# Designing a minibinder against a YkoP-like domain

The target is a YkoP-like domain-containing protein from Clostridiaceae.

Target sequence: MDILKKVIGFYDASLVRMLGWKRVPGSDIGFLYLVPKVYRGKNVVIEDGTVIKRGDCYYEIHMVNTNLKNLDTSYGNLFTMLAEELKLIGKHMEKPENRKYKAVLGITLLHRLARRAGFTIIEIESPIRRHMVSLGENILRSTLRKEKAKKDGKKRVAKECWISQSQLFEMIKE

Starting binder sequence: SEELREAKRKIERLLERLKRTGDIDEFIRTLERYVKEFSRSDDRDVRAVAFALFQLYEFARENRDKEESIEYLEEALRILD

This is the structural model for those sequences.
């Protein structure tokens, strides 16, 4: 067990050093990484009424491909892993030093999954941003399958997926 | 924006160099540098470029596939055009 965690740590360490990202605290599997940020866009209204304004602090979440390729990425398992990571994020944000972070943002092709988990889904208005993020997500999917992604007629569009601090605190109580 | 146009020019030069030299190790090092640089931008479009280049960096490290890396860079340039 400890050897496997050390091997996973090697992959995480290289990615962490490059970008300064941190695992969700308490996560053994390292499904998501958590990045504190300051919001600089147009106001976002989350479905619970929370408004994210310019200057507000939030967390951005990212999936890291080296951790994902060792995991079952079926839709049902991804939902379970996401739900568990969200509870850990909520516990992290509950700490006094972290209460200033008002929400969590994920930008993903998997927005149907995020919707099911309670995220508010918002279209990416900028065409460059929308298509570039979508390209990155498709490259990630290609890496995970270890085969070249096939282009078909279906368009896959990444979307902004927001969940508020209050929503996360409710998930902890479950 | 001027920052986004500069990012495009850097990607164009990166693509040309990969095609000419085939040096995957140099390509990976350059990607890492650009990801770090572009991730700090206040421009959300530039940060989106950083995200795509990060995924390409991860892909190139895992697969070391020159031809597919070229295809992804060409798609990025089409988006920026």
């Amino acid at each position: 067990m400890d050897i496997l965690k050390k091997v996973i740590g090697f992959y995480d360490a290289s990615l962490v050093r490059m970008l300064g990202w941190k695992r969700v605290p308490g996560s053994d599997i390292g499904f998501l990484y958590l990045v504190p940020k300051v919001y600089r866009g147009k106001n976002v209204v989350i479905e619970d009424g929370t408004v994210i304004k310019r200057g507000d602090c939030y967390y951005e979440i990212h999936m890291v491909n080296t951790n994902l390729k060792n995991l079952d990425t079926s839709y049902g398992n991804l939902f379970t892993m996401l739900a568990e990571e969200l509870k850990l994020i909520g516990k992290h944000m509950e700490k006094p030093e972290n209460r200033k972070y008002k929400a969590v943002l994920g930008i993903t092709l998997l927005h149907r999954l995020a919707r099911r988990a309670g995220f508010t889904i918002i279209e990416i208005e900028s065409p460059i941003r929308r298509h570039m993020v979508s390209l990155g997500e498709n490259i990630l999917r290609s890496t995970l399958r270890k085969e070249k992604a096939k282009k078909d007629g279906k368009k896959r569009v990444a979307k902004e997926c927001w969940i508020s601090q209050s929503q996360l605190f409710e998930m902890i109580k479950e | 924006s001027e920052e986004l146009r500069e990012a495009k020019r850097k990607i164009e030069r990166l693509l040309e160099r990969l095609k000419r030299t085939g040096d995957i190790d140099e390509f990976i090092r350059t990607l890492e540098r650009y990801v770090k640089e572009f991730s700090r931008s206040d421009d959300r479009d530039v940060r989106a470029v950083a995200f795509a280049l990060f995924q390409l960096y991860e892909f190139a490290r895992e697969n070391r596939d020159k031809e597919e890396s070229i295809e992804y860079l060409e798609e990025a340039l089409r988006i920026l055009d």

All structures and binding effects described here are computed predictions rather than measurements.

## Design 1

Is predicted binding impaired by aspartate in place of the binder's Phe51?

Result: Not at all; it is enhanced in the model. Phe51, on helix 3, lies against the target's Val133, Gly136 and Glu137, whereas aspartate finds no lasting partner. The binder's Tyr72, however, gains contact with target Leu135 and a hydrogen bond to the Gly136 backbone, while a few other contacts lapse. Removing the bulky ring may let the neighboring helix settle differently. This becomes the working design.

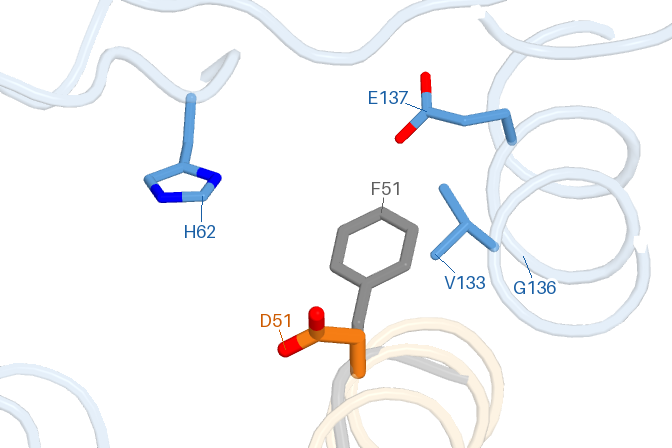
Aspartate in place of Phe51 near Val133, Gly136 and Glu137, with the old side chain gray, the new one orange and target residues blue. Here and below, any dashes link polar atoms that lie close in one sampled model; the text follows the consensus of the predictions, so the two can differ.

## Design 2

Does valine in place of Gln55 hurt the binder's predicted binding?

Result: Yes, it hurts. Gln55, on helix 3, hydrogen-bonds to the target's Asn65. Valine touches target Gly136 and Leu140 but has no polar group to keep that bond, and the binder's Tyr72 also loses its bond to Gly136. The position seems to need reach and polarity. Gln55 stays.

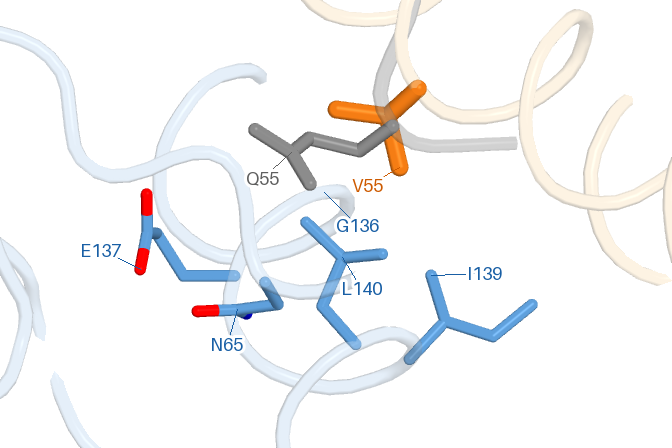
Valine in place of Gln55, with target Asn65, Gly136 and Leu140.

## Design 3

With tyrosine in place of both Lys36 and Phe54, is the variant predicted to bind more tightly than the working design?

Result: Yes, more tightly in the model. On helix 2, Lys36 touches the target's Leu15 and Met18, and tyrosine keeps only Met18. On helix 3, Tyr54 meets the same Leu15, Leu19 and Trp21 as phenylalanine. Aromatic rings plausibly suit this hydrophobic patch, but no new contact explains the gain, and neither mutation can be credited alone. Both join the working design.

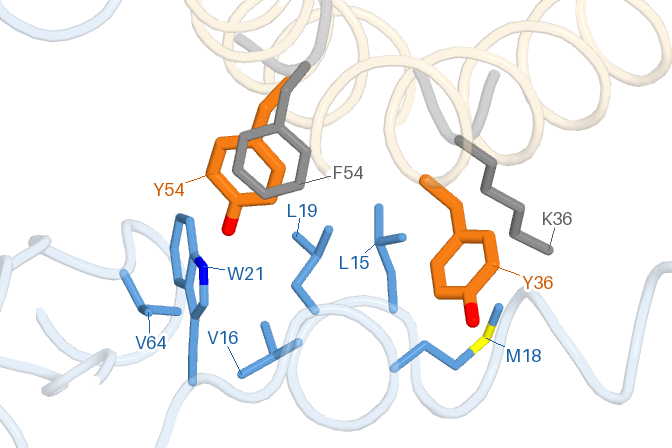
Tyrosines in place of Lys36 and Phe54, with target Leu15, Met18, Leu19 and Trp21.

## Design 4

Evaluate isoleucine in place of Glu32 together with tyrosine in place of Val35: is the predicted binder better, worse or equivalent?

Result: A much worse binder, by prediction. Both positions are on helix 2. Glu32 rests against the target's Tyr11 and Leu15, but isoleucine retains only Leu15. Val35 contacts target Leu19, which the larger tyrosine merely grazes, and the binder's Tyr54 loses Leu19 too. The ring may fit poorly here, although the two effects cannot be separated. Neither mutation is kept.

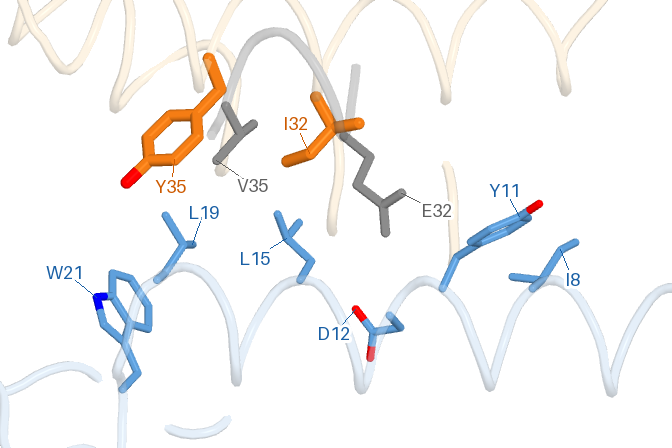
Isoleucine in place of Glu32 and tyrosine in place of Val35, with target Tyr11, Leu15 and Leu19.

## Design 5

Is modelled binding impaired by methionine in place of the binder's Ala48?

Result: Yes, impaired. Ala48, on helix 3, sits against the target's Arg129 and Met132. Methionine adds Ile128, but its binder neighbors pay: Asp45 loses Ile128 and its hydrogen bond to Ser126, and Val49 loses Met132. The longer side chain probably props the helix away from the target. Ala48 stays.

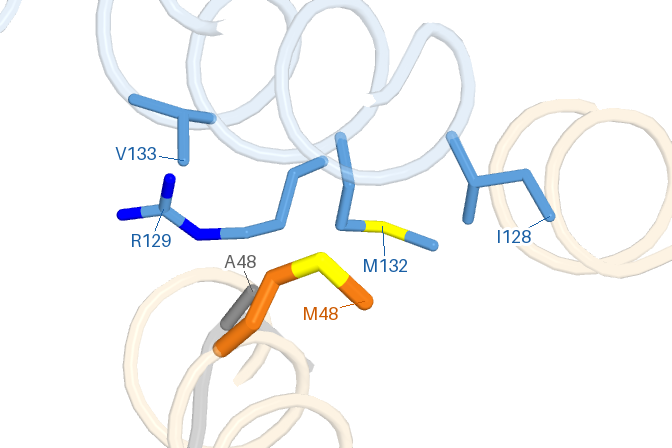
Methionine in place of Ala48, with target Ile128, Arg129 and Met132.

## Design 6

Does arginine in place of the binder's Ala76 hurt predicted binding?

Result: Yes, it hurts badly. Ala76, on helix 4, nestles against the target's Met132. With arginine, the complex cannot be modelled reliably, so its contacts are unknown. A long, charged side chain is presumably hard to accommodate in a nonpolar spot that a methyl group fills. The mutation is dropped.

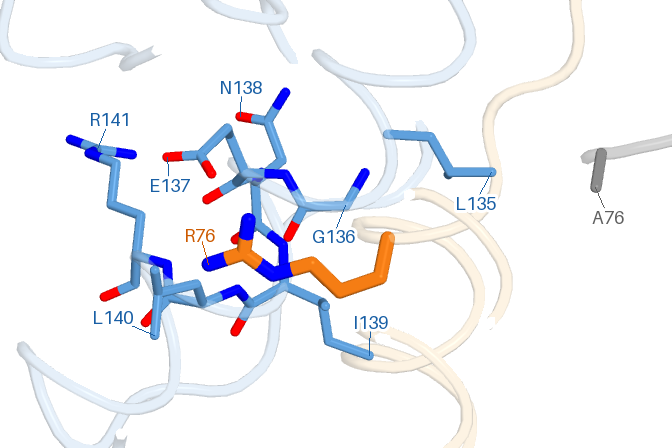
Arginine in place of Ala76, overlaid on the earlier design's pose, with target residues Leu135 through Arg141.

## Design 7

With arginine in place of Leu80, is the binder expected to hold the target more tightly than the working design does?

Result: No, the prediction is far less tightly. Leu80, near the end of helix 4, also contacts the target's Met132, and again the arginine variant has no trustworthy bound arrangement. Leucine is roomier than alanine, so this outcome suggests that charge, as well as size, matters around Met132. Leu80 stays.

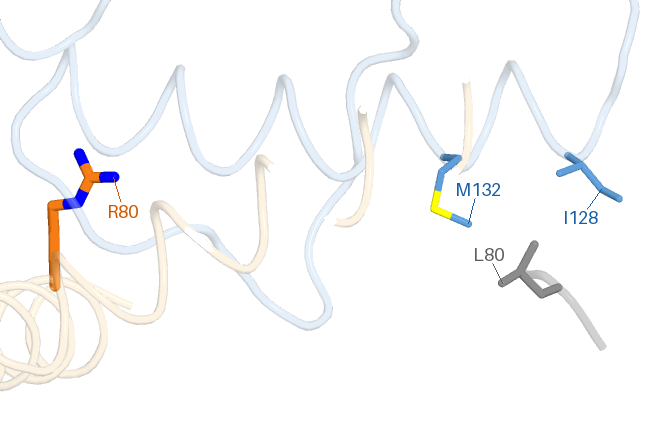
Arginine in place of Leu80, superimposed on the earlier design's pose, with target Ile128 and Met132.

## Design 8

Evaluate leucine in place of Glu32: does the model give a better, worse or equivalent binder?

Result: A worse binder. Leucine touches the same target residues as glutamate, Tyr11 and Leu15. Elsewhere, the binder's Val35 and Tyr54 lose Leu19 and Gln55 loses Leu140, while contacts form with target Asp12, Asn65 and Glu160. These mixed changes offer no clear explanation, but a hydrophobic neighborhood evidently does not guarantee that a hydrophobic mutation helps. Glu32 stays.

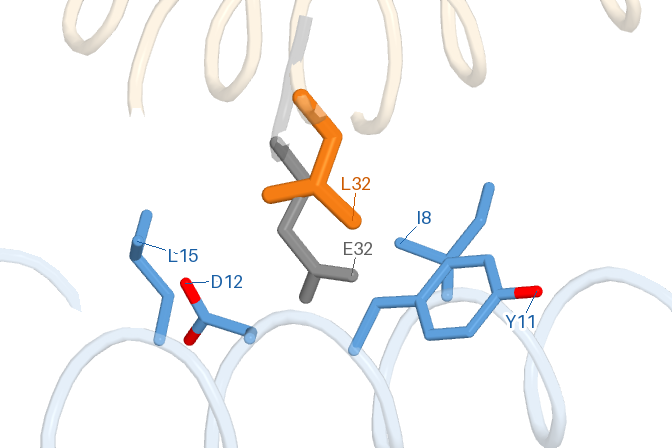
Leucine in place of Glu32, with target Tyr11, Asp12 and Leu15.

## Design 9

Is computed binding impaired by valine in place of the binder's Ile79?

Result: No, it is preserved. Ile79, on helix 4, spans the target's Ile128, His131, Met132 and Leu135. Valine, one carbon smaller, reaches only His131 and Met132, and that nonpolar contact appears sufficient. With no gain, the working design keeps Ile79.

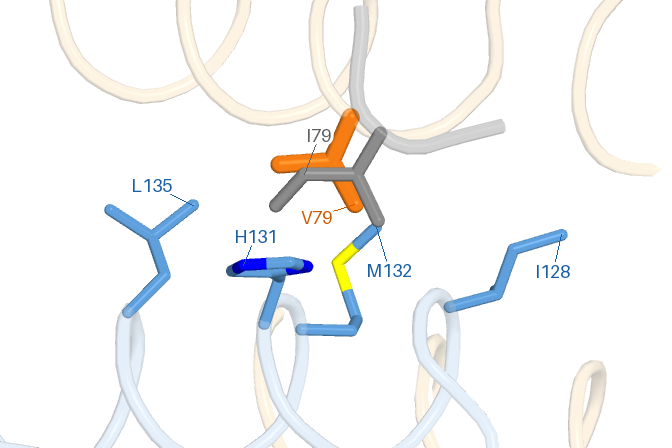
Valine in place of Ile79, with target Ile128, His131, Met132 and Leu135.

## Design 10

Does alanine in place of both Tyr57 and Tyr72 hurt the binder's predicted binding?

Result: No, it is essentially unchanged. Tyr57, on helix 3, contacts the target's Leu15. Tyr72, on helix 4, covers Leu135 and Ile139 and hydrogen-bonds to the Gly136 backbone. The alanines give up nearly all of this, while the binder's Arg44 regains a salt bridge to target Glu160. That may compensate, or the rings may matter less than their contacts suggest, which cautions against crediting Tyr72 for Design 1. Both tyrosines stay.

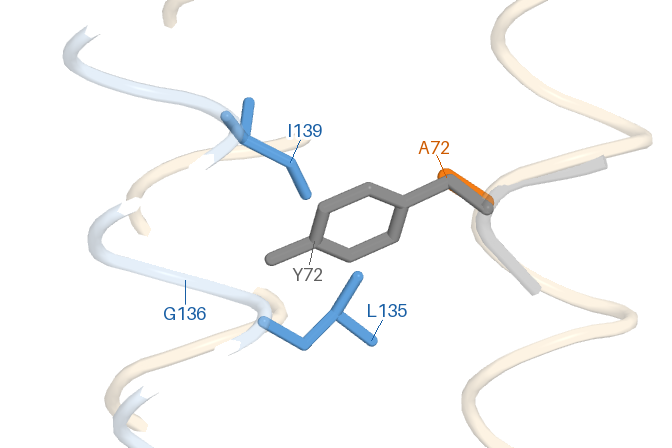
Alanine in place of Tyr72, with target Leu135, Gly136 and Ile139.

## Design 11

With glutamine in place of Arg47, is the variant predicted to bind more tightly than the working design?

Result: Yes, more tightly in the model. Arg47, on helix 3, puts a positive charge near the target's positive Lys37. Neutral glutamine accepts a hydrogen bond from that lysine, likely turning repulsion into attraction. The binder's Arg44 also gains contact with Gly41 and a salt bridge to Glu160, and Gln55 bonds to Asn65. Gln47 joins the working design.

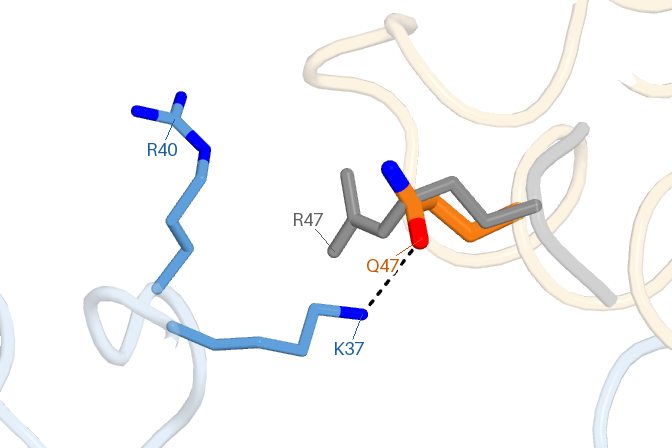
Glutamine in place of Arg47, with target Lys37 and Arg40.

## Design 12

Evaluate isoleucine in place of Leu4 together with glutamate in place of Asp42: is the predicted binder better, worse or equivalent?

Result: Equivalent. On helix 1, isoleucine makes fuller contact with the target's Ile128, which leucine only brushes. In the loop before helix 3, glutamate keeps aspartate's salt bridge to target Arg40. Both mutations conserve the chemistry, which probably explains the tie. Neither is carried forward.

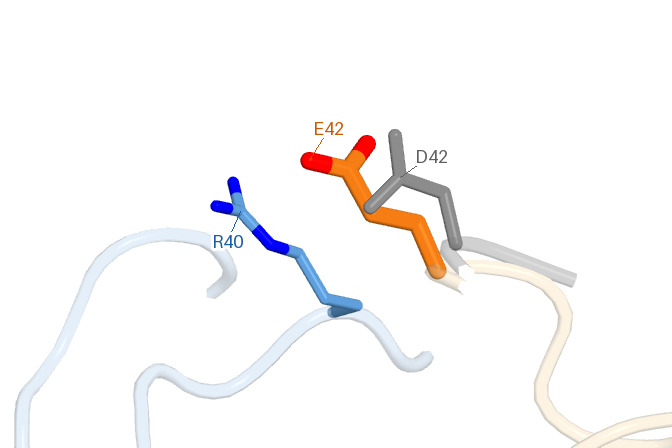
Glutamate in place of Asp42, with target Arg40.

## Design 13

Is predicted binding impaired by glycine in place of the binder's Asp42?

Result: No, it is preserved. Glycine gives up the salt bridge and almost all contact with the target's Arg40. This loop-to-loop charge pair apparently contributes little, perhaps because water competes for both partners. The working design retains Asp42.

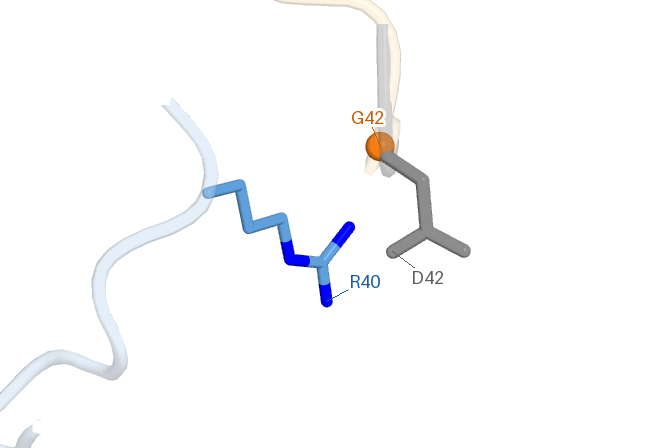
Glycine in place of Asp42, with target Arg40.

## Design 14

Does arginine in place of the binder's Ala48 hurt modelled binding?

Result: Yes, it hurts. Arginine reaches the target's Ile107 and Val133 and forms a salt bridge with Glu60, but it leaves Met132 and brings positive charge near Lys37. As with methionine, the binder's Asp45 loses its hydrogen bond to Ser126, though here it pairs with Arg129. Both variants suggest that bulk at position 48 disturbs the local fit. Ala48 stays.

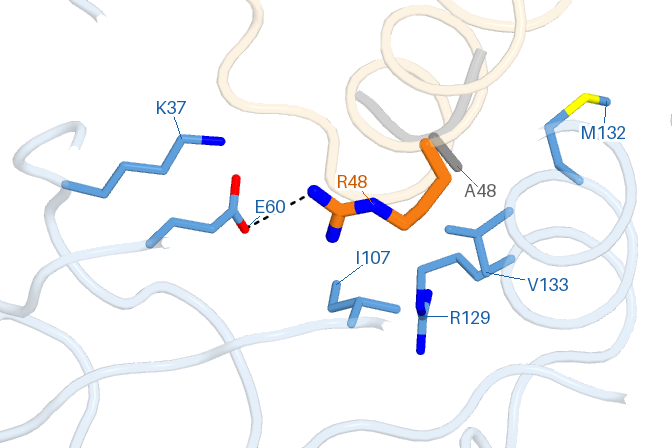
Arginine in place of Ala48, with target Lys37, Glu60, Ile107 and Arg129.

## Design 15

With isoleucine in place of Glu32 and leucine in place of Glu58, is the variant expected to bind more tightly than the working design?

Result: No, less tightly in the model. Ile32 touches the target's Tyr11 as well as Leu15. On helix 3, Leu58 rests against target Asn65, which glutamate only skims. Added contact does not explain the decline. Removing acidic groups may cost favorable electrostatics or hydration, but the blame cannot be assigned to either mutation. Neither is kept.

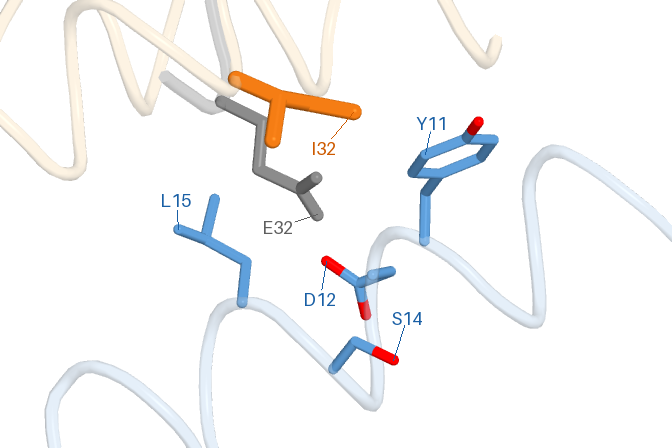
Isoleucine in place of Glu32, with target Tyr11, Asp12 and Leu15.

## What this target wants

The best binder overall is Design 11, which carries Tyr36, Gln47, Asp51 and Tyr54. It is predicted to bind far better than the starting sequence, with a confidently modelled interface.

Final binder sequence: SEELREAKRKIERLLERLKRTGDIDEFIRTLERYVYEFSRSDDRDVQAVADALYQLYEFARENRDKEESIEYLEEALRILD

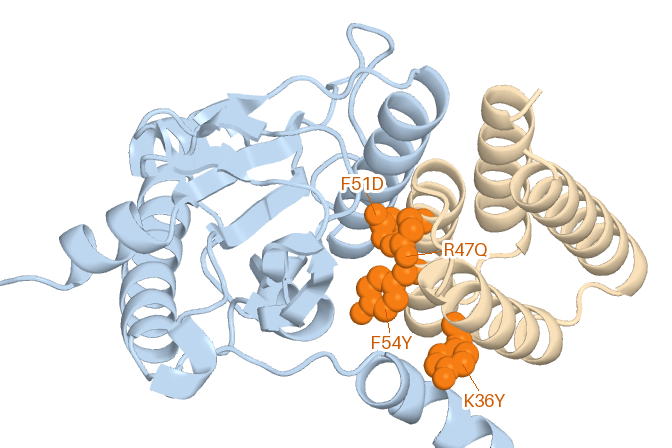
The final complex, with the target pale blue, the binder pale orange and side chains that differ from the start as orange spheres.

The predictions favor a close, nonpolar fit around the target's Met132, with alanine at binder positions 48 and 76, leucine at 80, and isoleucine or valine at 79. At the target's Leu15, Met18 and Trp21 patch, they favor the binder's Tyr36 and Tyr54 as a pair, with Glu32 and Val35 retained.

They also favor neutral hydrogen-bonding side chains at binder positions 47 and 55, facing target Lys37 and Asn65, and aspartate over phenylalanine at 51. Binder position 42 is tolerant, and the tyrosines at 57 and 72 can be removed together with little predicted effect.

The changes to avoid, by prediction, are bulk at binder position 48, arginine at 76 or 80, positive charge near target Lys37, and hydrophobic replacements for the binder's Glu32 or Gln55.